Interviewer: What is the target?

Designer: It is a TY-Chap N-terminal domain-containing protein from Arcicella, possibly just one domain of it. The site spans several strands and nearby loops, mixing aromatic rings with polar and acidic side chains.

Interviewer: The target sequence is: MNTALIKIAINKILKEGGDSNYFVIDITKDYYIQAASSKGAEDVFCEAVSNQYLSKESKLSEEQLAKLKQIGWNTPTENNVNFFIERPANNNAAIEALANFISTTISTVYSTDALSKESFQFHLA

The starting design, a 93-residue minibinder, is: MSEVERLNLTEEEKRIYRKIKKALARSPRLEKLLNREQVERAVKAVLRNIGLDPNDEELVEKFVEAVREGLREGLTKEEIAERLIKVYVEASR

A model of the two together, with the target as the first chain:
Amino acid sequence: MNTALIKIAINKILKEGGDSNYFVIDITKDYYIQAASSKGAEDVFCEAVSNQYLSKESKLSEEQLAKLKQIGWNTPTENNVNFFIERPANNNAAIEALANFISTTISTVYSTDALSKESFQFHLA
Amino acid sequence: MSEVERLNLTEEEKRIYRKIKKALARSPRLEKLLNREQVERAVKAVLRNIGLDPNDEELVEKFVEAVREGLREGLTKEEIAERLIKVYVEASR
């Protein structure tokens, strides 16, 4: 369910809109993953919210931070202030792999398995 | 005619505008920013990503204020990008 919805979202920002496409997955009221790309691009830039943008009560634990790194997310930098990664998306297998990567992150770091279409916000421009 | 069209952007300014839009698409969710310091961090990252000086205190302050004002008005990232190119043009011309 989650992987299928995420694949659809990835395809949408690669195939529709313009140069500044992105979607947001609202995992909880506080946690999100965002993916950005352009129509016709071969890569997708993803980010997951970091503690510097979370309230005190929503801070990720050291265990959650370690899981983000273990899964493969890069830690924040001055240029990329959230956890981030850039992945190929130039074929169906690459898109499937990225969707699985995002789905794994959601289930293992945030302990949430119940996404729906309403969890996704699209911005195509 | 939109506000951006009235600016009569040069080709270089159009390039900066496109970079602003892309950088905002890759930035934190603006509506979830809790305070000025978080906005400032996001703005400095945008400036770095588009090749402008994140230590230009005047430009940073103007960008921060434009973002915060846009958030109070409920503007989208695209609408905020329009505000930011206006700030850039006014500062650079």

How do they meet?

Designer: Every structure and outcome here is inferred by computation, not measured. The end of the binder's helix 2 and the following loop lie against the target's strands. Helix 3 meets target loops, and helix 5 also touches the site. Each step alters the best design so far, the incumbent.

Interviewer: Does the binder's Arg26Trp variant hold the target more tightly than the start?

Designer: No, it is predicted to bind far less tightly. In helix 2, Arg26 rests on target Phe45. Tryptophan also reaches target Ala36 and Ser37, but helix 3 loses hydrogen bonds to target Gln52 and Tyr53. The bulky ring may shift the whole binder.

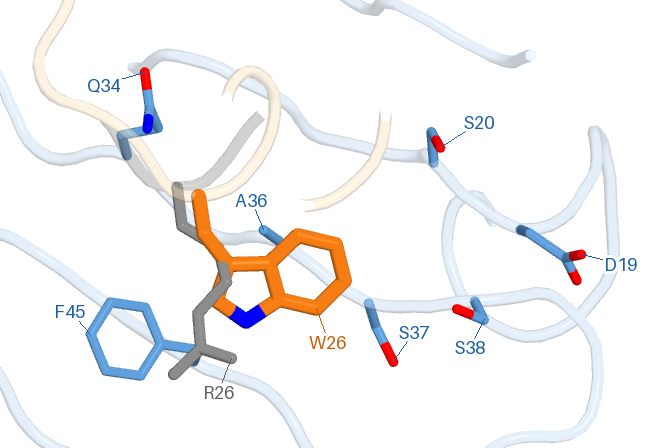
Arg26Trp, with the old side chain gray, the new one orange, and target residues including Ala36, Ser37 and Phe45 blue. The close-ups each come from a single predicted structure, whose polar contacts are dashed; the text goes by what most predictions agree on, which may be fewer bonds.

Interviewer: Does Lys32Arg outperform the incumbent?

Designer: No, they perform alike in the predictions. This loop lysine lies against target Tyr32 and hydrogen-bonds to the backbone of target Lys29. Arginine adds a bond to target Asp30's backbone and a salt bridge to target Asp26, but gives up the packing, while binder Leu34 leaves target Ser55. Gains and losses seem to cancel.

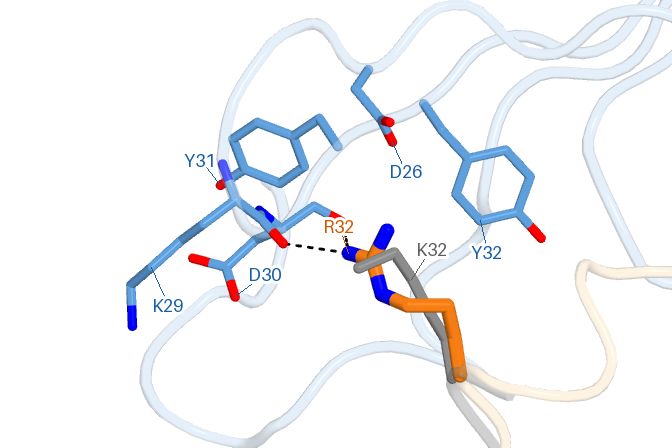
Lys32Arg beside target Asp26, Lys29, Asp30 and Tyr32.

Interviewer: Characterise the effect of Arg26Thr.

Designer: Unfavourable: predicted binding suffers. Threonine still meets target Phe45, so the contacts do not explain the drop. Arginine's length or charge may matter.

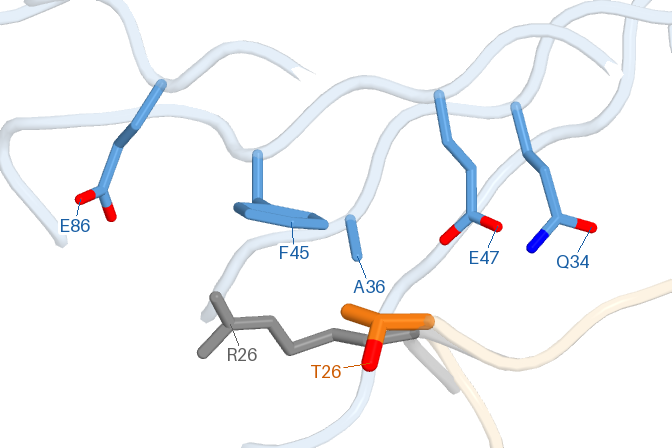
Arg26Thr with target Phe45, Glu47 and Glu86.

Interviewer: Does Lys77Leu tighten binding?

Designer: No, it is expected to loosen it. Both side chains reach from helix 5 to target Tyr22, but with leucine the backbone hydrogen bond from binder Ala42 to target Tyr53 disappears. Lysine's long, polar-tipped chain may fit here better than a branched hydrocarbon.

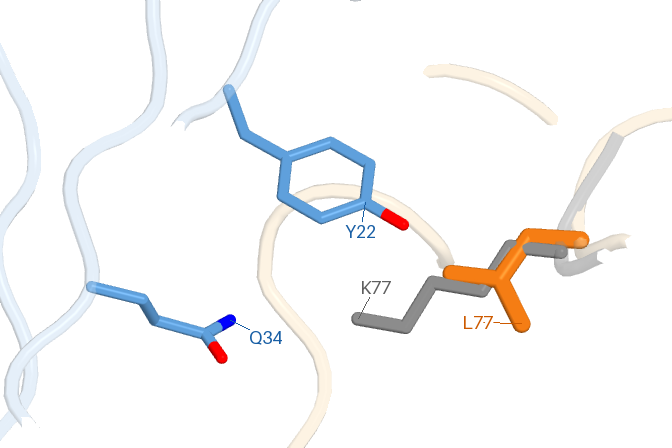
Lys77Leu beside target Tyr22 and Gln34.

Interviewer: Do Arg26Val, Arg29Met and Leu34Phe together outperform the incumbent?

Designer: No, they are predicted to underperform badly. In the incumbent, Arg26 touches target Phe45, while in the loop Arg29 pairs with target Asp26 and Leu34 meets target Ser55. The variant cannot be placed reliably on the target. Losing positive charge near an acidic surface could contribute, but no single change can be blamed.

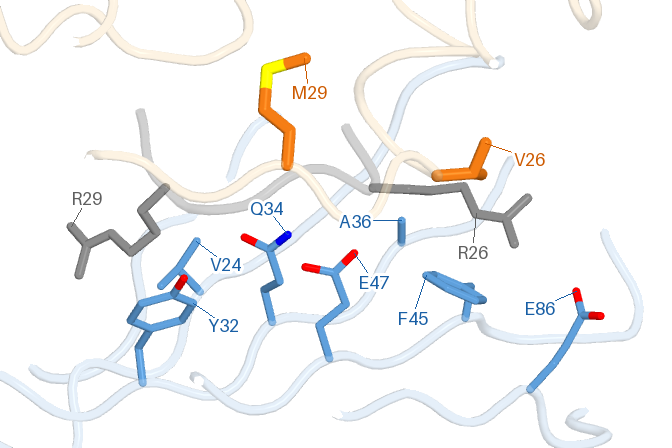
Arg26Val and Arg29Met with target Val24, Tyr32 and Phe45.

Interviewer: How would you characterise Ser27Asn?

Designer: Strongly unfavourable: computed binding falls sharply. This loop position keeps its backbone hydrogen bond to target Gln34 and adds one to target Glu47, while binder Ala42 loses its bond to target Tyr53. That hardly explains so large a drop; perhaps only a small side chain fits.

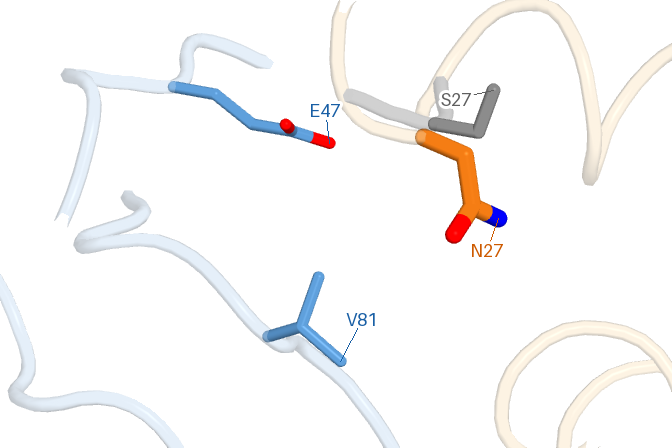
Ser27Asn beside target Glu47 and Val81.

Interviewer: Does a variant with Ala25Trp, Pro28Tyr and Arg48His bind more tightly?

Designer: No, far less tightly, by prediction. In the incumbent, Ala25 of helix 2 sits against target Tyr22, the loop's Pro28 against target Tyr53 and Val81, and Arg48 of helix 3 forms a salt bridge with target Glu78. No dependable bound arrangement emerges for the variant. Crowding by large rings and loss of charge are both plausible causes.

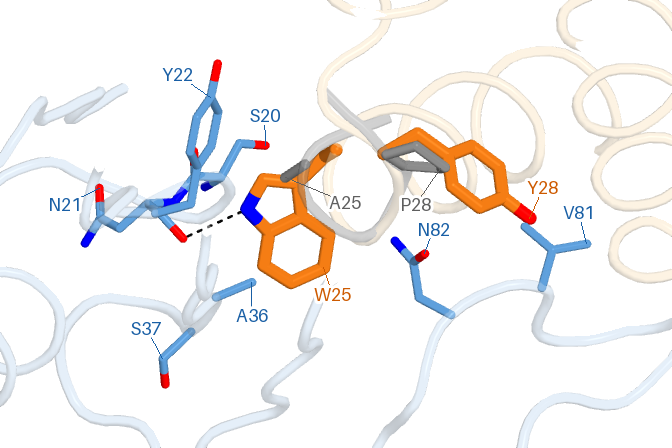
Ala25Trp and Pro28Tyr with target Ser20, Tyr22 and Val81.

Interviewer: Do Lys21Met, Pro28Val and Glu78Asn beat the incumbent?

Designer: No, the modelled variant underperforms. Position 21 in helix 2 only grazes target Ser20 either way, and valine keeps proline's partners. In helix 5, position 78 loses its packing against target Ala125, and helix 3 loses contacts with target Gln52 and Tyr53. Proline's rigidity may help shape the loop, though this step does not isolate it.

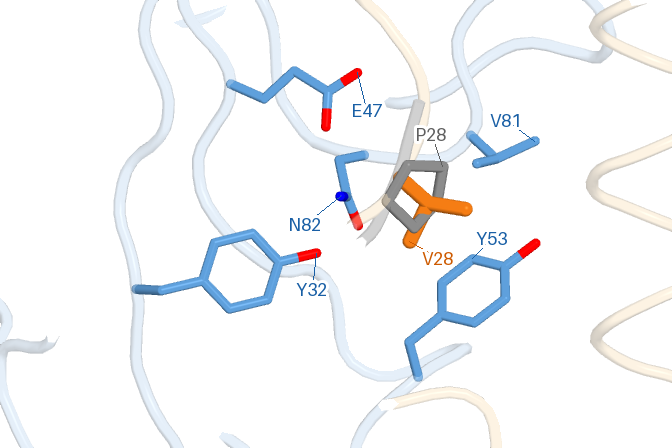
Pro28Val with target Tyr32, Tyr53 and Val81.

Interviewer: What is the combined effect of Arg29Pro, Ala45Leu and Asn49Val?

Designer: Unfavourable: binding is predicted to suffer. Proline still lies against target Val24 and Tyr32 but loses the salt bridge to target Asp26, which binder Lys32 takes up. The backbone bond to target Tyr32 also goes, perhaps because proline lacks an amide hydrogen. In helix 3, Leu45 gains packing against target Asn79, while Val49 and Arg48 lose their hold on it.

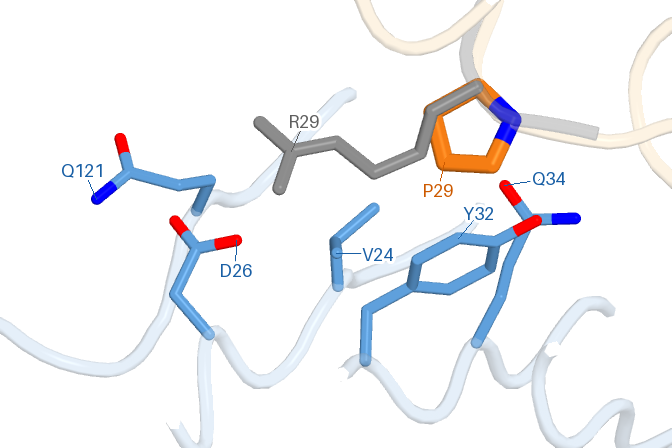
Arg29Pro with target Val24, Asp26, Tyr32 and Gln34.

Interviewer: Does the Arg41Ala variant bind more tightly than the incumbent?

Designer: Yes, it is predicted to, and it becomes the incumbent. Arg41 in helix 3 packs against and hydrogen-bonds to target Gln52, which alanine scarcely reaches. However, binder Gln38 gains a backbone bond to target Tyr53, and binder Ala45 settles against target Asn79. Removing a long side chain may let the helix seat better.

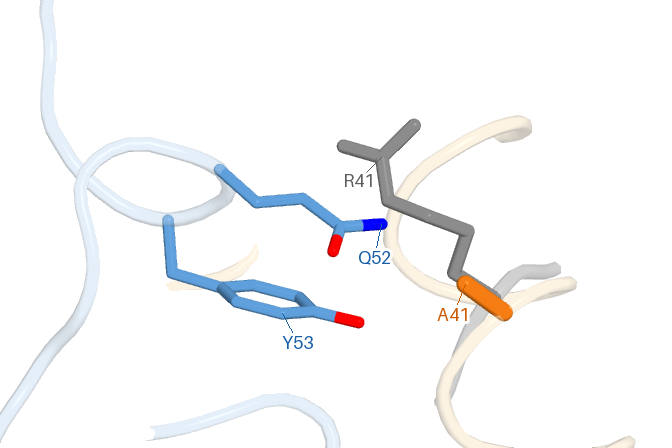
Arg41Ala beside target Gln52 and Tyr53.

Interviewer: Does Arg26Glu outperform this new incumbent?

Designer: No, it is computed to underperform by a wide margin. The incumbent's Arg26 now pairs with target Glu86 as well as resting on target Phe45. With glutamate, the binder has no trustworthy placement, plausibly because repulsion replaces that attraction.

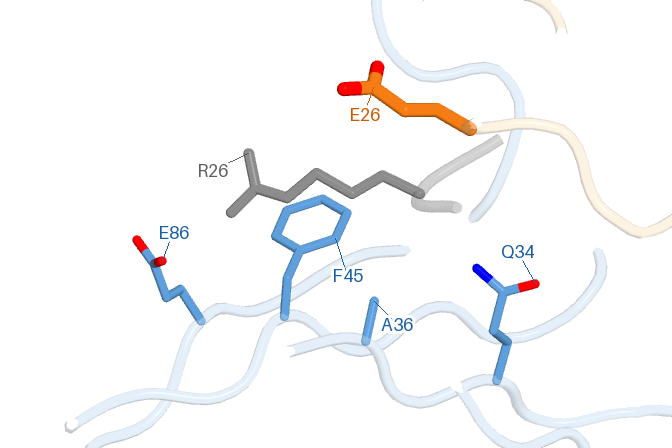
Arg26Glu with target Phe45 and Glu86.

Interviewer: Characterise the effect of Arg18Lys.

Designer: Neutral: predicted binding is essentially unaltered. Neither side chain at this helix 2 position keeps steady contact with the target, and the charge is preserved. The incumbent stays.

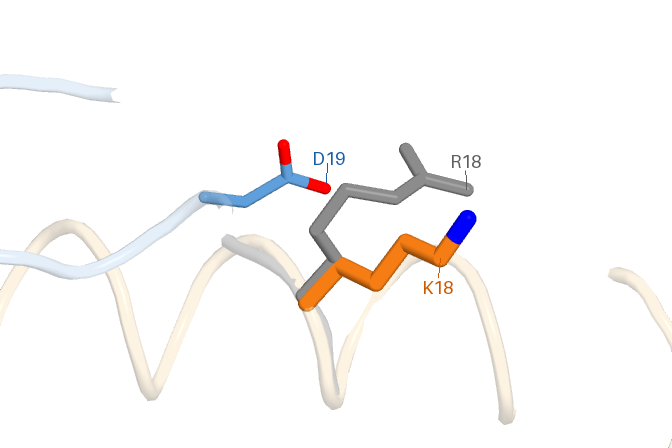
Arg18Lys near target Asp19.

Interviewer: Does Ile16Met give tighter binding?

Designer: No, it is expected to be about as tight. Neither hydrophobic residue engages the target from this part of helix 2, and the change is not kept.

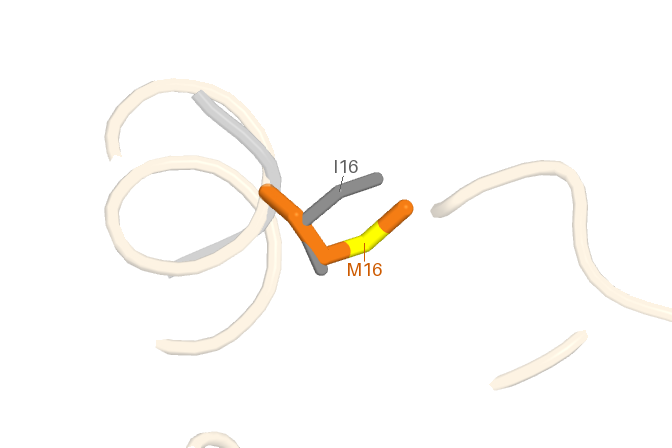
Ile16Met, with no target residue close enough to draw.

Interviewer: Does Asn49Leu outperform the incumbent?

Designer: No, it underperforms in the predictions. Asn49's amide hydrogen-bonds to the backbone of target Asn79, which leucine's side chain cannot do. The contacts recently gained by binder Gln38 and Ala45 vanish too, suggesting that this bond helps position helix 3.

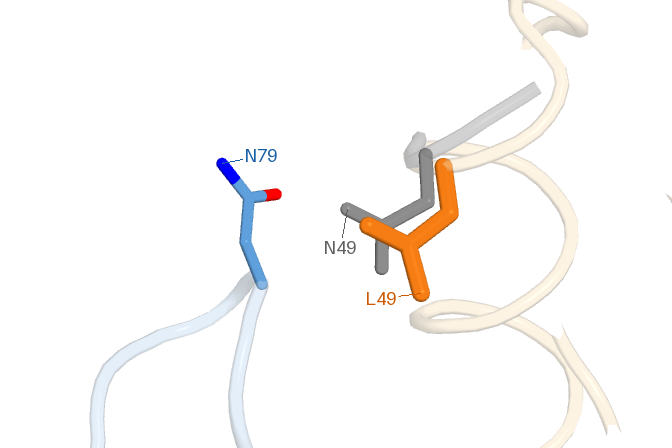
Asn49Leu beside target Asn79.

Interviewer: Characterise Arg18Lys, Lys22Gln and Ala42Val together.

Designer: Favourable: predicted binding improves, and all three enter the incumbent. In helix 2, Lys18 now packs against target Asp19 and forms a salt bridge with it. Gln22 hydrogen-bonds to that aspartate's backbone, where Lys22 only leaned on the residue. In helix 3, Val42 presses against target Tyr53, which Ala42 by now only brushed. Arg18Lys was neutral alone, so the gain seems to need at least one of its companions.

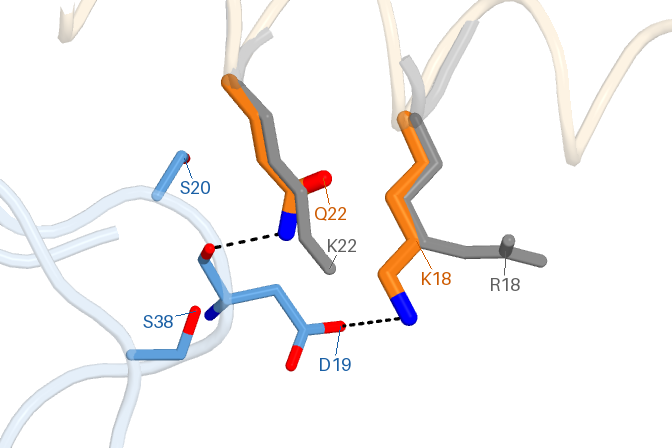
Lys22Gln and Arg18Lys with target Asp19, Ser20 and Ser38.

Interviewer: Do Lys18Arg, Arg29Met and Leu33Met tighten binding?

Designer: No, modelled binding is weaker. Arg18 loses the salt bridge to target Asp19. Met29 keeps arginine's packing and backbone bond but has no charge to offer target Asp26. In the loop, Met33 meets target Tyr53 as leucine does. The lost charge pairs are the likely cost, though their shares are unknown.

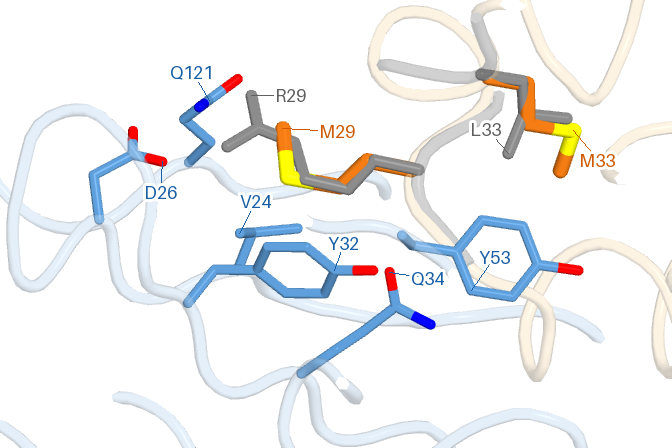
Arg29Met and Leu33Met with target Val24, Asp26, Tyr32 and Tyr53.

Interviewer: Does Lys32Phe outperform the incumbent?

Designer: Yes, it is predicted to, and it takes over. Phenylalanine gives up lysine's bond to the backbone of target Lys29, but extends the packing from target Tyr32 to target Asp30, Val49 and Tyr53. Binder Lys77 also gains a hydrogen bond to target Gln34. Since arginine's extra polar contacts brought no benefit, this largely aromatic and hydrophobic patch seems better served by a ring.

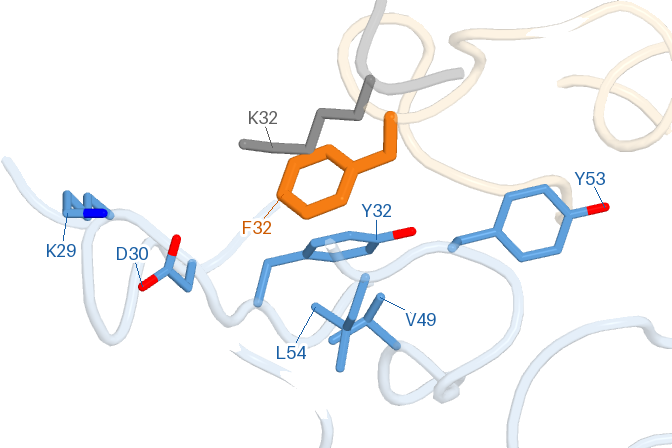
Lys32Phe with target Asp30, Tyr32, Val49 and Tyr53.

Interviewer: What is the effect of Ile16Met, Ile50Ala and Ile80Val?

Designer: Neutral: computed binding is about the same, so the incumbent stands. These positions, in helices 2, 3 and 5, make no lasting contact with the target before or after.

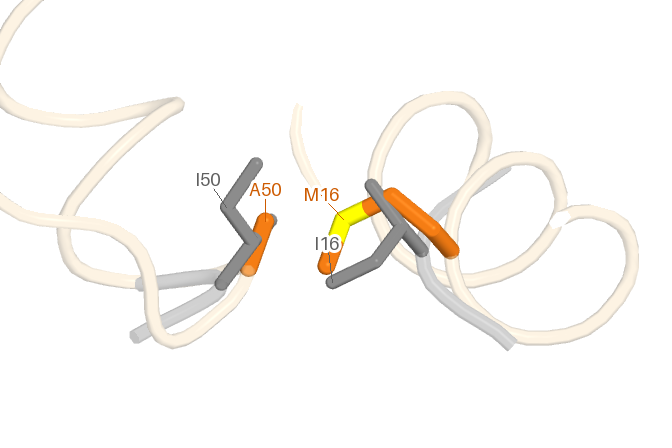
Ile16Met and Ile50Ala, with no target residue near enough to show.

Interviewer: Does a variant with Lys21Ser, Arg26Glu and Arg29Pro bind more tightly?

Designer: No, it is predicted to bind far less tightly. Binder Lys21 only skims target Ser20, but Arg26 and Arg29 pair with target Glu86 and Asp26, and the variant yields no convincing complex. Arg26Glu alone was very damaging in an earlier incumbent and may be sufficient here.

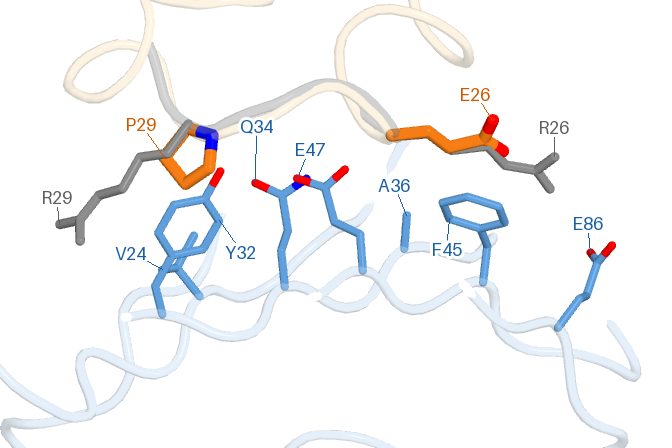
Arg29Pro and Arg26Glu laid onto the earlier design's pose, with target Val24, Tyr32, Phe45 and Glu86.

Interviewer: Which design is best overall?

Designer: The one carrying Arg18Lys, Lys22Gln, Lys32Phe, Arg41Ala and Ala42Val. It is predicted to bind far better than the start, with a confidently modelled interface.

Its sequence is: MSEVERLNLTEEEKRIYKKIKQALARSPRLEFLLNREQVEAVVKAVLRNIGLDPNDEELVEKFVEAVREGLREGLTKEEIAERLIKVYVEASR

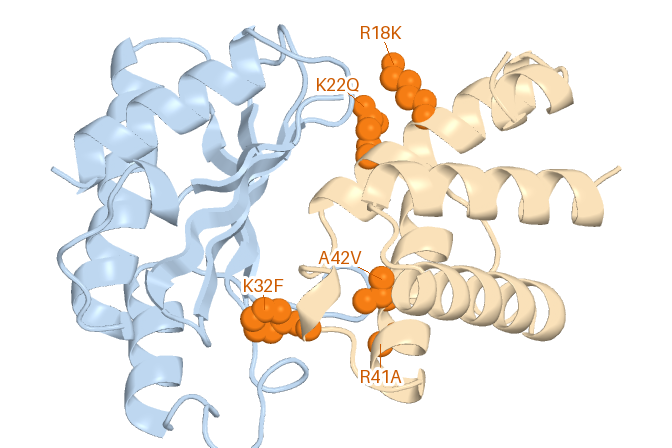
The whole final complex, with the target pale blue, the binder pale orange, and side chains that differ from the start as orange spheres.

Interviewer: What does this target want from a binder?

Designer: The predictions favour an interface centred on binder positions 25 to 33. Arginine suits both 26 and 29, combining packing with salt bridges to target Glu86 and Asp26. Small Ala25 and Ser27 make backbone bonds to target Gln34, and Pro28 fits against target Tyr53 and Val81, although 25, 28 and 29 were only changed alongside other positions. An aromatic ring is favoured at 32, joining binder Leu33 and Val42 around target Tyr53.

In helix 3, they favour a small residue at 41 and a hydrogen-bonding amide at 49, with Arg48 retained opposite target Glu78. Lysine is preferred to leucine at binder position 77, and Lys18 and Gln22, facing target Asp19, are favoured as a set with Val42.

They argue against glutamate, tryptophan or threonine at binder position 26, enlarging Ser27 to asparagine, and making position 49 hydrophobic. Changes away from the interface offer little predicted gain, and added contacts seem to help only when the rest of the binder stays well seated.